# Side-chain swaps in a minibinder against a winged helix-turn-helix transcriptional regulator

The target is a winged helix-turn-helix transcriptional regulator.

Target sequence: MGEKLGEKLGEKLGEKLGENQLEIIEKIINDPQISIVELSQRIGISTTAIENNIAKFKEKGILKRVGPAKGGHWEVDLELADTFNKT

Starting binder: PSLIEILRELLRIAEEIIRGYERKGEINPVLVSQFASLAMQLRYADFKESLRPKGRDLILHAEAMYDSNFPEYQADYAESAKDIAEEILAAN

Folding the sequences together gives this model.
């Protein structure tokens, strides 16, 4: 399921994909309102590590924050979301 | 201090952190440190069993706020911590 998504994510990042980067994207696609604290707990890496990965994803256009500061959600690149949902 | 007193003080500090960020775009590190220190006392607080997950979640947000290097996320953590504290207070 994640191999095609991982390939496309790595292409958009322009570098070799880290193990945690794919899992972050998958969890966000499954739950667009997931918090950084919950990502940290479920993946088992620090909140600082989550923050740094999100900054990279935003820089590359993979991820954006939508809505107000409180109560907003994440949106993942449509190609990646479509890949996840089809496989 | 009692659980209620701790929670009310945490709420007051969180509101001041949020207000400072809204007004100046800055996070006051003294307030963040005070929030974290006070939140650690919740580890020893006598929560109702049903409220223990919320107490733990509040502590996690305090730690995330302390550890973060991104003011916008620190403000988000403070907002979430404020909501969690309010939920615990409303349940008592």

Every structure and binding outcome described here comes from computation, not from experimental measurement.

## Round 1: D57->E/F70->E/D83->F

With these binder swaps, the modelled interface deteriorates relative to the reference, meaning the best design so far, here the starting one. Binder position 57 loses a faint contact with target V37, loop position 70 goes from packing against target E51 to grazing it, and position 83 trades its salt bridge to target K70 for simple packing. The lost charge pair and the new acid near E51 are plausible costs, but neither is isolated. The swaps are dropped.

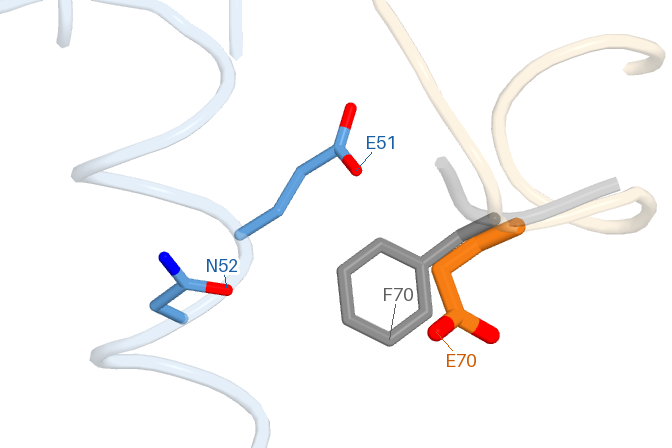
Binder F70->E, with the old side chain in gray, the new one in orange, and target E51 and N52 in blue. The close-ups each come from a single predicted structure, whose polar contacts are dashed; only those that persist from model to model count as bonds in the text.

## Round 2: Y77->R

Y77->R is predicted to diminish binding sharply. In the reference, this tyrosine on binder helix 4 rests against target I36 and V37 and hydrogen bonds to target E51. With arginine, the binder cannot be placed reliably. Although arginine could pair with a glutamate, it probably cannot replace a rigid ring against nonpolar side chains.

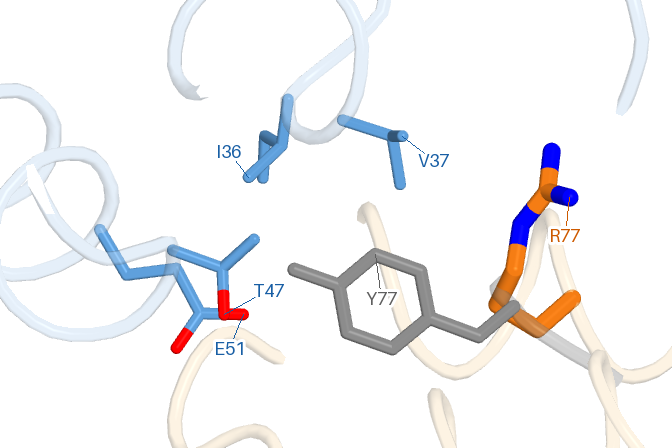
Binder Y77->R among target I36, V37, T47 and E51.

## Round 3: Y77->K

The modelled interface also deteriorates severely with Y77->K, and no dependable binding mode emerges. Lysine is flexible and costly to strip of water, so it likely suits the surface of target I36 and V37 poorly, despite the negative charge nearby.

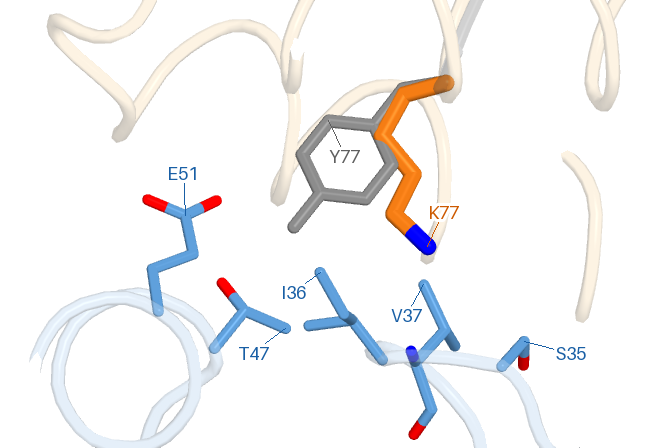
Binder Y77->K, laid onto the reference pose, with target I36, V37, T47 and E51.

## Round 4: A64->N

A64->N is predicted to diminish binding greatly. The alanine, on binder helix 3, sets its methyl group against target T47, whereas the asparagine variant has no well-defined placement. The two helices may approach too closely here to admit a larger, polar side chain.

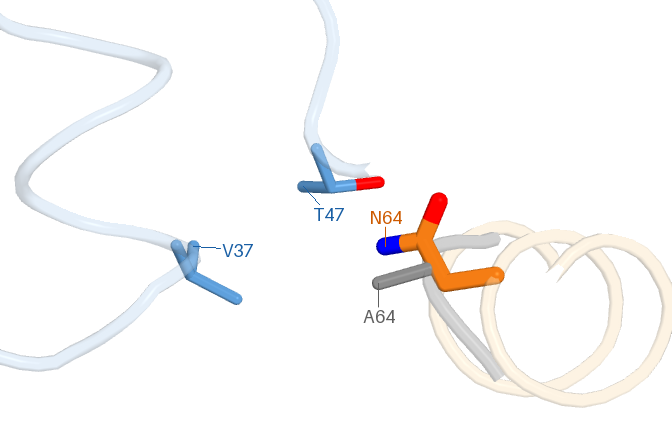
Binder A64->N beside target V37 and T47.

## Round 5: N69->R

N69->R leaves the modelled interface essentially unchanged. The binder's loop asparagine only brushes target E51, while arginine reaches target N52 and forms a hydrogen bond. Such a bond may gain little over the bonds both groups would otherwise make with water. The reference keeps N69.

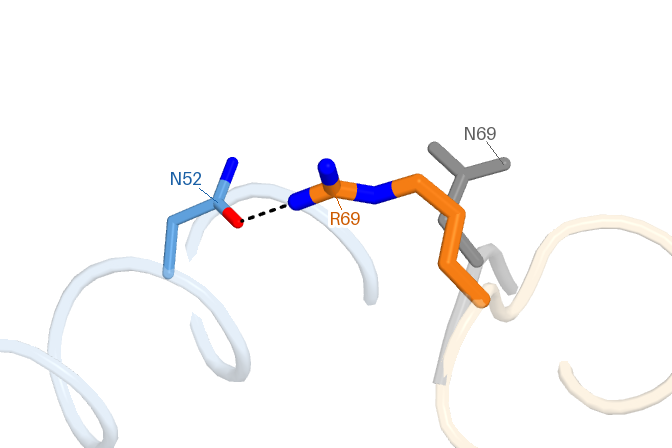
Binder N69->R with target N52.

## Round 6: A64->Q

With A64->Q, the modelled interface deteriorates sharply. Alanine's contact with target T47 gives way to a complex too uncertain to interpret. Glutamine's extra reach does not rescue the amide, which supports the inference that this binder position needs something small and nonpolar.

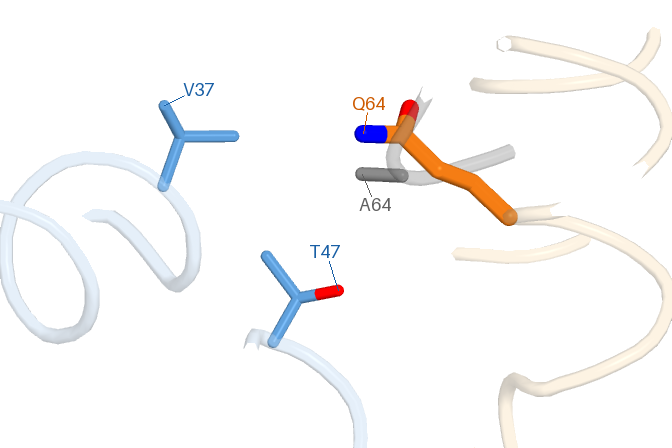
Binder A64->Q beside target V37 and T47.

## Round 7: Y77->W/E79->D/D83->F

Together, these swaps on binder helix 4 are predicted to diminish binding severely. They replace the tyrosine bonded to target E51, shorten a glutamate that grazes target K70, and remove the aspartate paired with that lysine. The variant's position on the target is unresolved, and no single swap can be blamed.

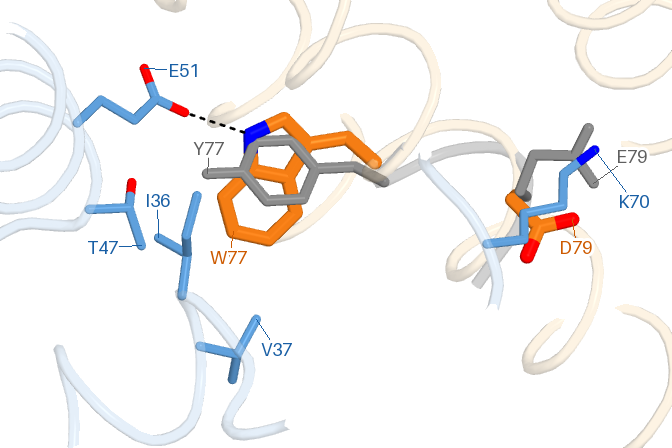
Binder Y77->W/E79->D with target I36, V37, E51 and K70.

## Round 8: G20->D/E72->N/Y77->D

The modelled interface deteriorates greatly under this combination, which yields no trustworthy arrangement of the chains. Binder G20, on helix 1, and E72, on helix 4, have no stable target contacts in the reference. Suspicion therefore falls on Y77->D, which would remove ring packing and bring an acid near target E51, although it is not tested alone.

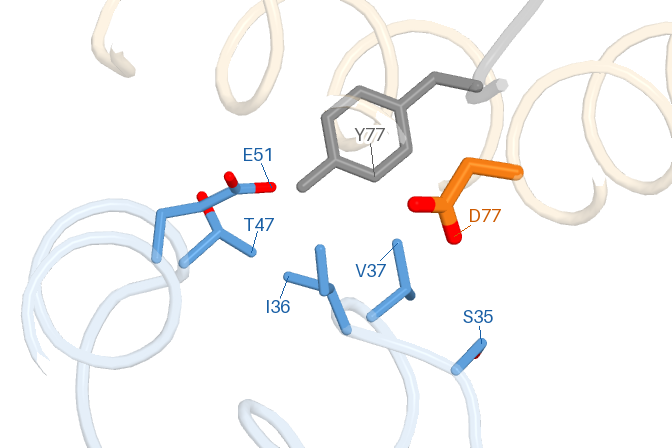
Binder Y77->D among target I36, V37, T47 and E51.

## Round 9: Y77->F

Y77->F is predicted to diminish binding drastically, and the binder no longer docks convincingly. Phenylalanine retains a ring that could cover target I36 and V37 and lacks only the hydroxyl that bonds to target E51. This suggests that the hydrogen bond is central to the tyrosine's role and that aromatic packing alone is insufficient.

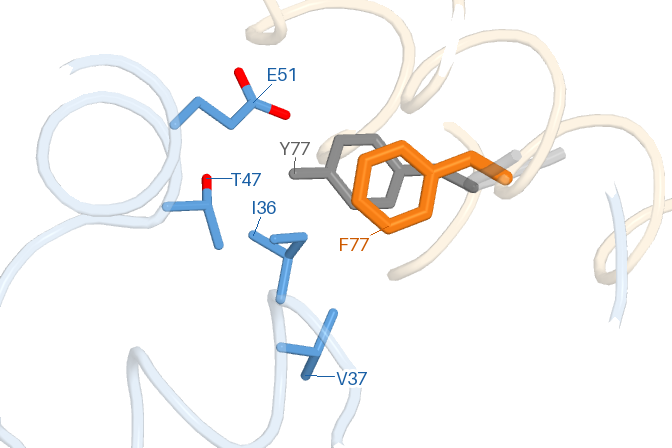
Binder Y77->F among target I36, V37, T47 and E51.

## Round 10: S68->A

After S68->A, the modelled interface deteriorates steeply. Serine in this binder loop hydrogen bonds to target E51, while alanine hardly meets it. Again, deleting a hydroxyl is very costly, probably because a carboxylate partly shielded from water needs donors from the binder in compensation.

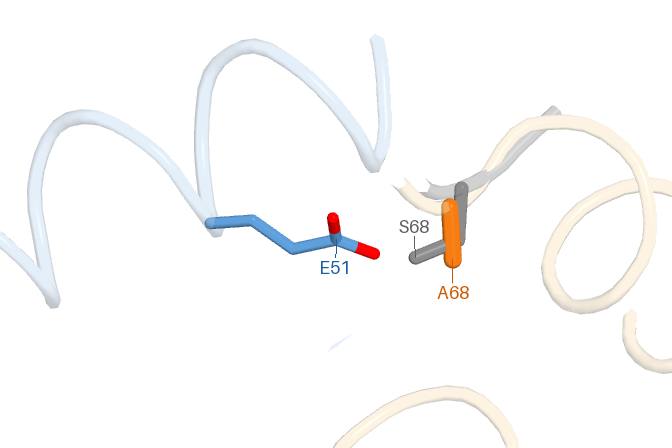
Binder S68->A next to target E51.

## Round 11: M65->L/Y73->D/Y77->D

These swaps are predicted to diminish binding greatly and leave the binding geometry uncertain. Binder M65 has no persistent target contact, but Y73, on helix 4, lies against target I36 and E51, a turn away from binder Y77. Replacing both rings with aspartates would be expected to uncover I36 and repel E51, though the individual effects cannot be separated.

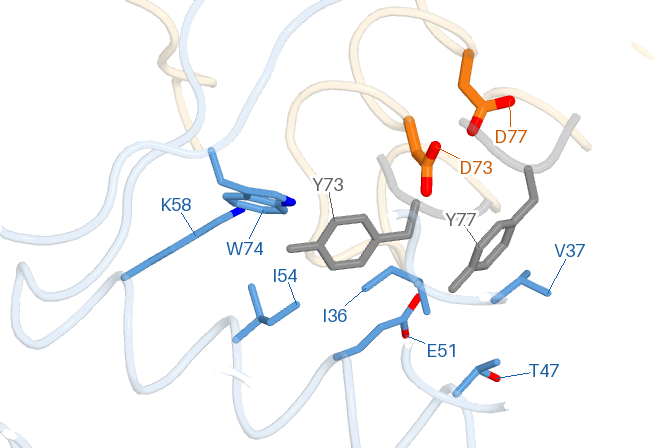
Binder Y73->D/Y77->D with target I36, V37, E51 and I54.

## Round 12: Y73->I

The modelled interface deteriorates with Y73->I. Isoleucine still packs against target I36 and E51, as tyrosine does, so the contacts do not explain the loss. A branched side chain may simply fit this surface less well than a flat ring.

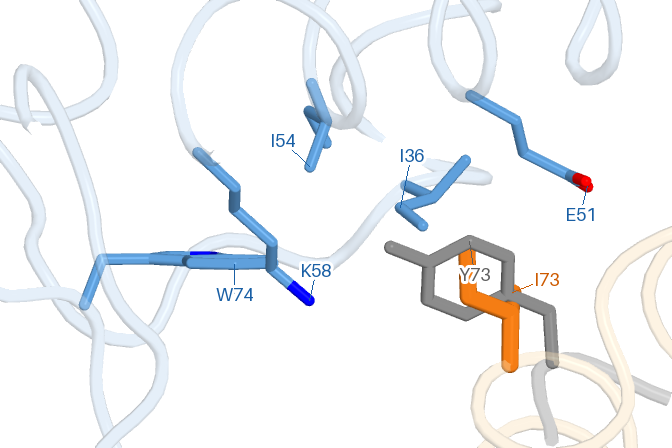
Binder Y73->I among target I36, E51, I54, K58 and W74.

## Round 13: H61->S/A64->N/Y73->K

This set is predicted to diminish binding sharply, with no credible docked position. It alters the binder side chains that meet target V37 (H61), target T47 (A64), and target I36 and E51 (Y73). A64->N alone causes a large loss, so the result says little about the other two swaps.

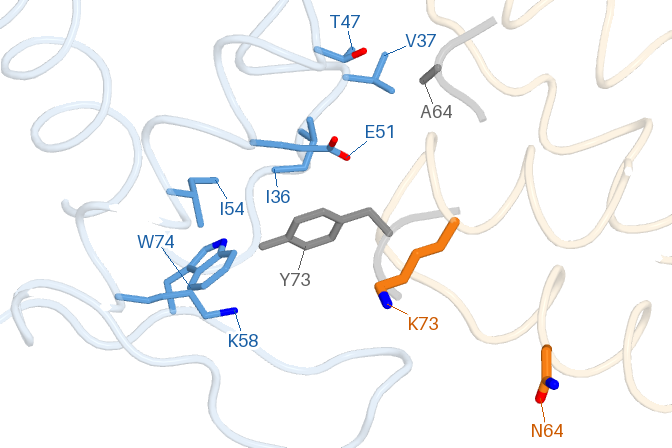
Binder A64->N/Y73->K with target I36, V37, T47 and E51.

## Round 14: E16->G/H61->A/F70->D

Here the modelled interface deteriorates, and the binder shifts on the target. Binder position 16 stays out of steady contact, A61 only skims target V37, and D70 loses phenylalanine's packing against target E51.

In the shifted pose, binder Y21 meets target A69, and binder D57 contacts target V37 and hydrogen bonds to target Q41. These gains apparently fail to offset the losses, which extend to binder L60's packing against target V37, binder S68's bond to target E51, and binder D83's salt bridge to target K70. The starting design remains the reference.

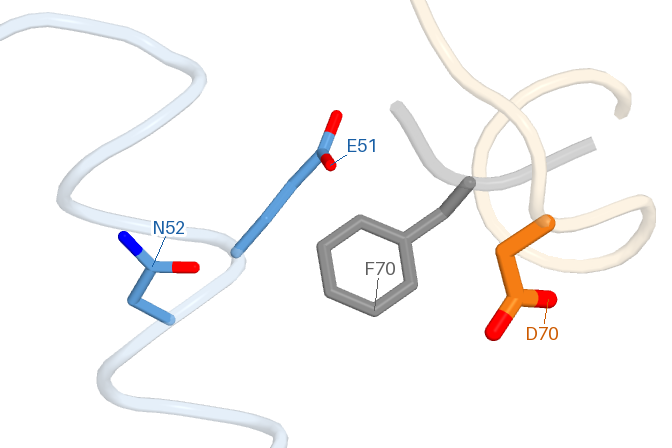
Binder F70->D with target E51 and N52.

## Round 15: H61->N/D76->F/E79->Y

H61->N/D76->F/E79->Y is predicted to boost binding. On binder helix 4, D76 and E79 make only glancing contacts with target A69 and K70, respectively. Their replacements do more: F76 packs against R65 and W74 on the target's strands, and Y79 lies on A69 and K70 in its loop. Binder N61, by contrast, gives up most of histidine's contact with target V37.

Elsewhere, binder E72 gains a salt bridge to target K58, while binder K82 comes near the like-charged target K70. The added aromatic coverage plausibly drives the gain, since rings pack well against tryptophan and the long side chains of arginine and lysine, but no swap is isolated. All three carry forward into the new reference.

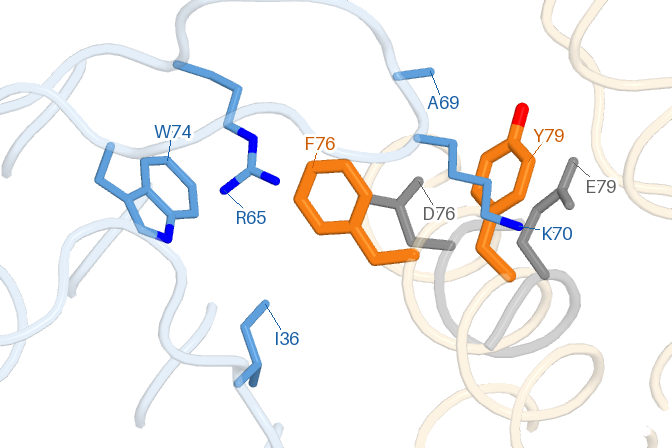
Binder D76->F/E79->Y with target R65, A69, K70 and W74.

## Round 16: Y73->H

With Y73->H, the modelled interface improves. Histidine preserves tyrosine's packing against target I36 and E51 and adds a hydrogen bond to E51. It seems to combine a flat ring with a well-placed donor, neither of which isoleucine offers. H73 joins the reference.

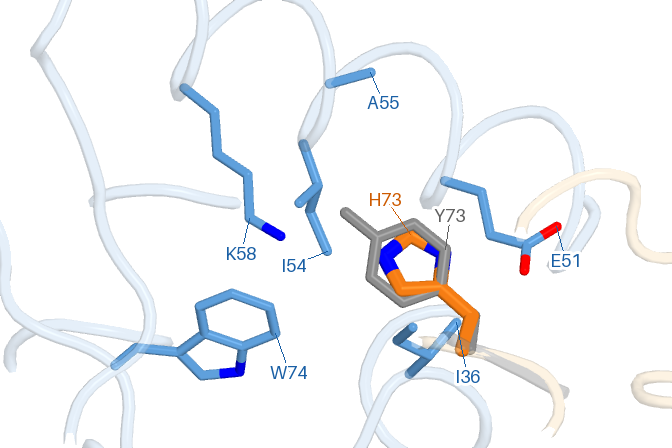
Binder Y73->H among target I36, E51, I54, A55, K58 and W74.

## Round 17: L60->H/Y79->F/D83->E

These swaps are predicted to diminish binding greatly and are discarded. On binder helix 3, H60 keeps leucine's contact with target V37 but exchanges packing against target Q41 for a hydrogen bond. Binder F79 retains target K70 and loses target A69, while binder E83 fails to maintain the salt bridge to K70.

Binder K82 is no longer close to that lysine, but any relief is evidently outweighed. Which loss dominates is unclear, though keeping a charge plainly does not guarantee keeping its salt bridge.

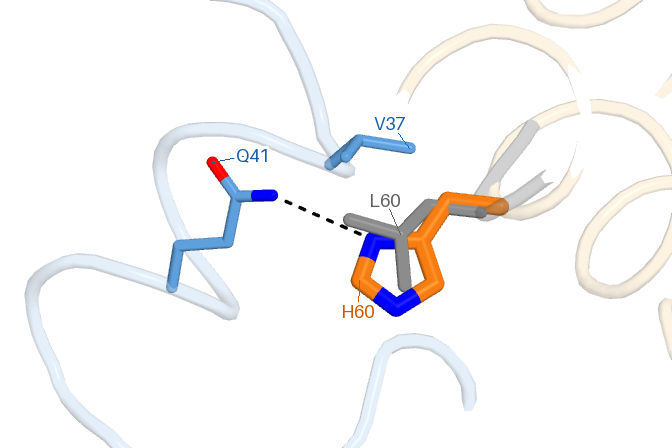
Binder L60->H beside target V37 and Q41.

## Round 18: F70->Y

Predicted binding holds about level with F70->Y. In the current reference, binder F70 lies against target E51 and A55. Tyrosine preserves both contacts and adds a hydrogen bond to target N52. As with N69->R, bonding to N52 brings no evident benefit, and F70 stays.

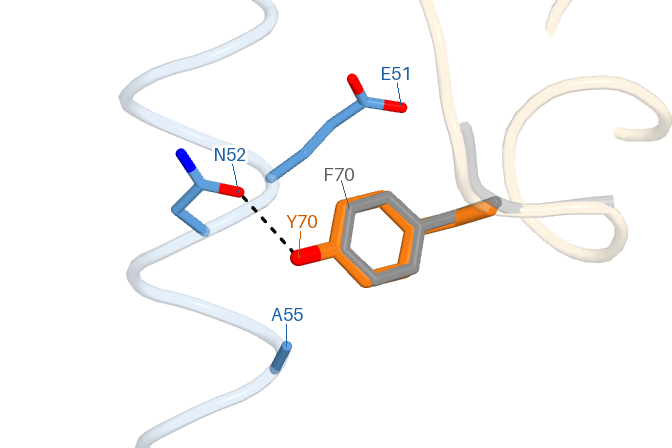
Binder F70->Y with target E51, N52 and A55.

## The resulting design

The best design overall is the reference from round 16, carrying H61->N/Y73->H/D76->F/E79->Y. Its modelled interface improves greatly on the starting one and is predicted with confidence.

Final binder: PSLIEILRELLRIAEEIIRGYERKGEINPVLVSQFASLAMQLRYADFKESLRPKGRDLILNAEAMYDSNFPEHQAFYAYSAKDIAEEILAAN

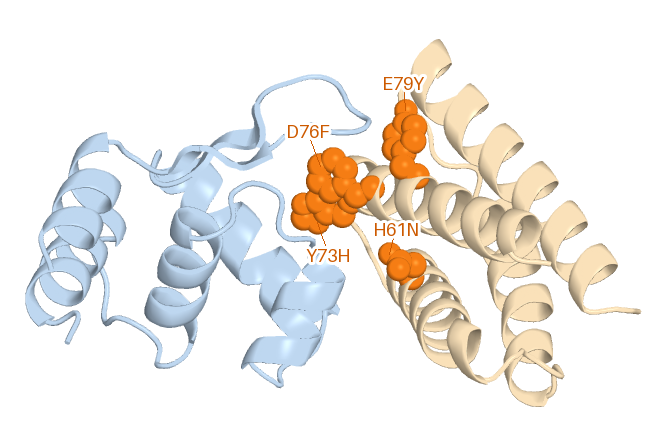
The whole final complex, with the target in pale blue, the binder in pale orange, and side chains that differ from the start as orange spheres.

## What this target wants from a binder

The predictions favor a binder that surrounds target E51 with hydrogen-bond donors while covering target I36 and V37. Binder S68, H73 and Y77 supply the donors, and the two rings also supply packing. On binder helix 3, a small alanine at 64 suits target T47, and L60 lies against target V37 and Q41. Binder position 70 accepts phenylalanine or tyrosine.

Beyond this core, the predictions favor aromatic residues at binder 76 and 79, facing target R65, W74, A69 and K70, with binder E72 and D83 paired to target K58 and K70. These preferences are less certain because they rest on combined swaps.

The models argue against removing either hydroxyl from binder S68 or Y77, substituting a positive charge for Y77, putting larger amides at 64, or replacing the ring at 73 with isoleucine. Combinations that bring acids near target E51 or break the salt bridge to target K70 also fare poorly, and extra hydrogen bonds to target N52 offer no clear predicted gain.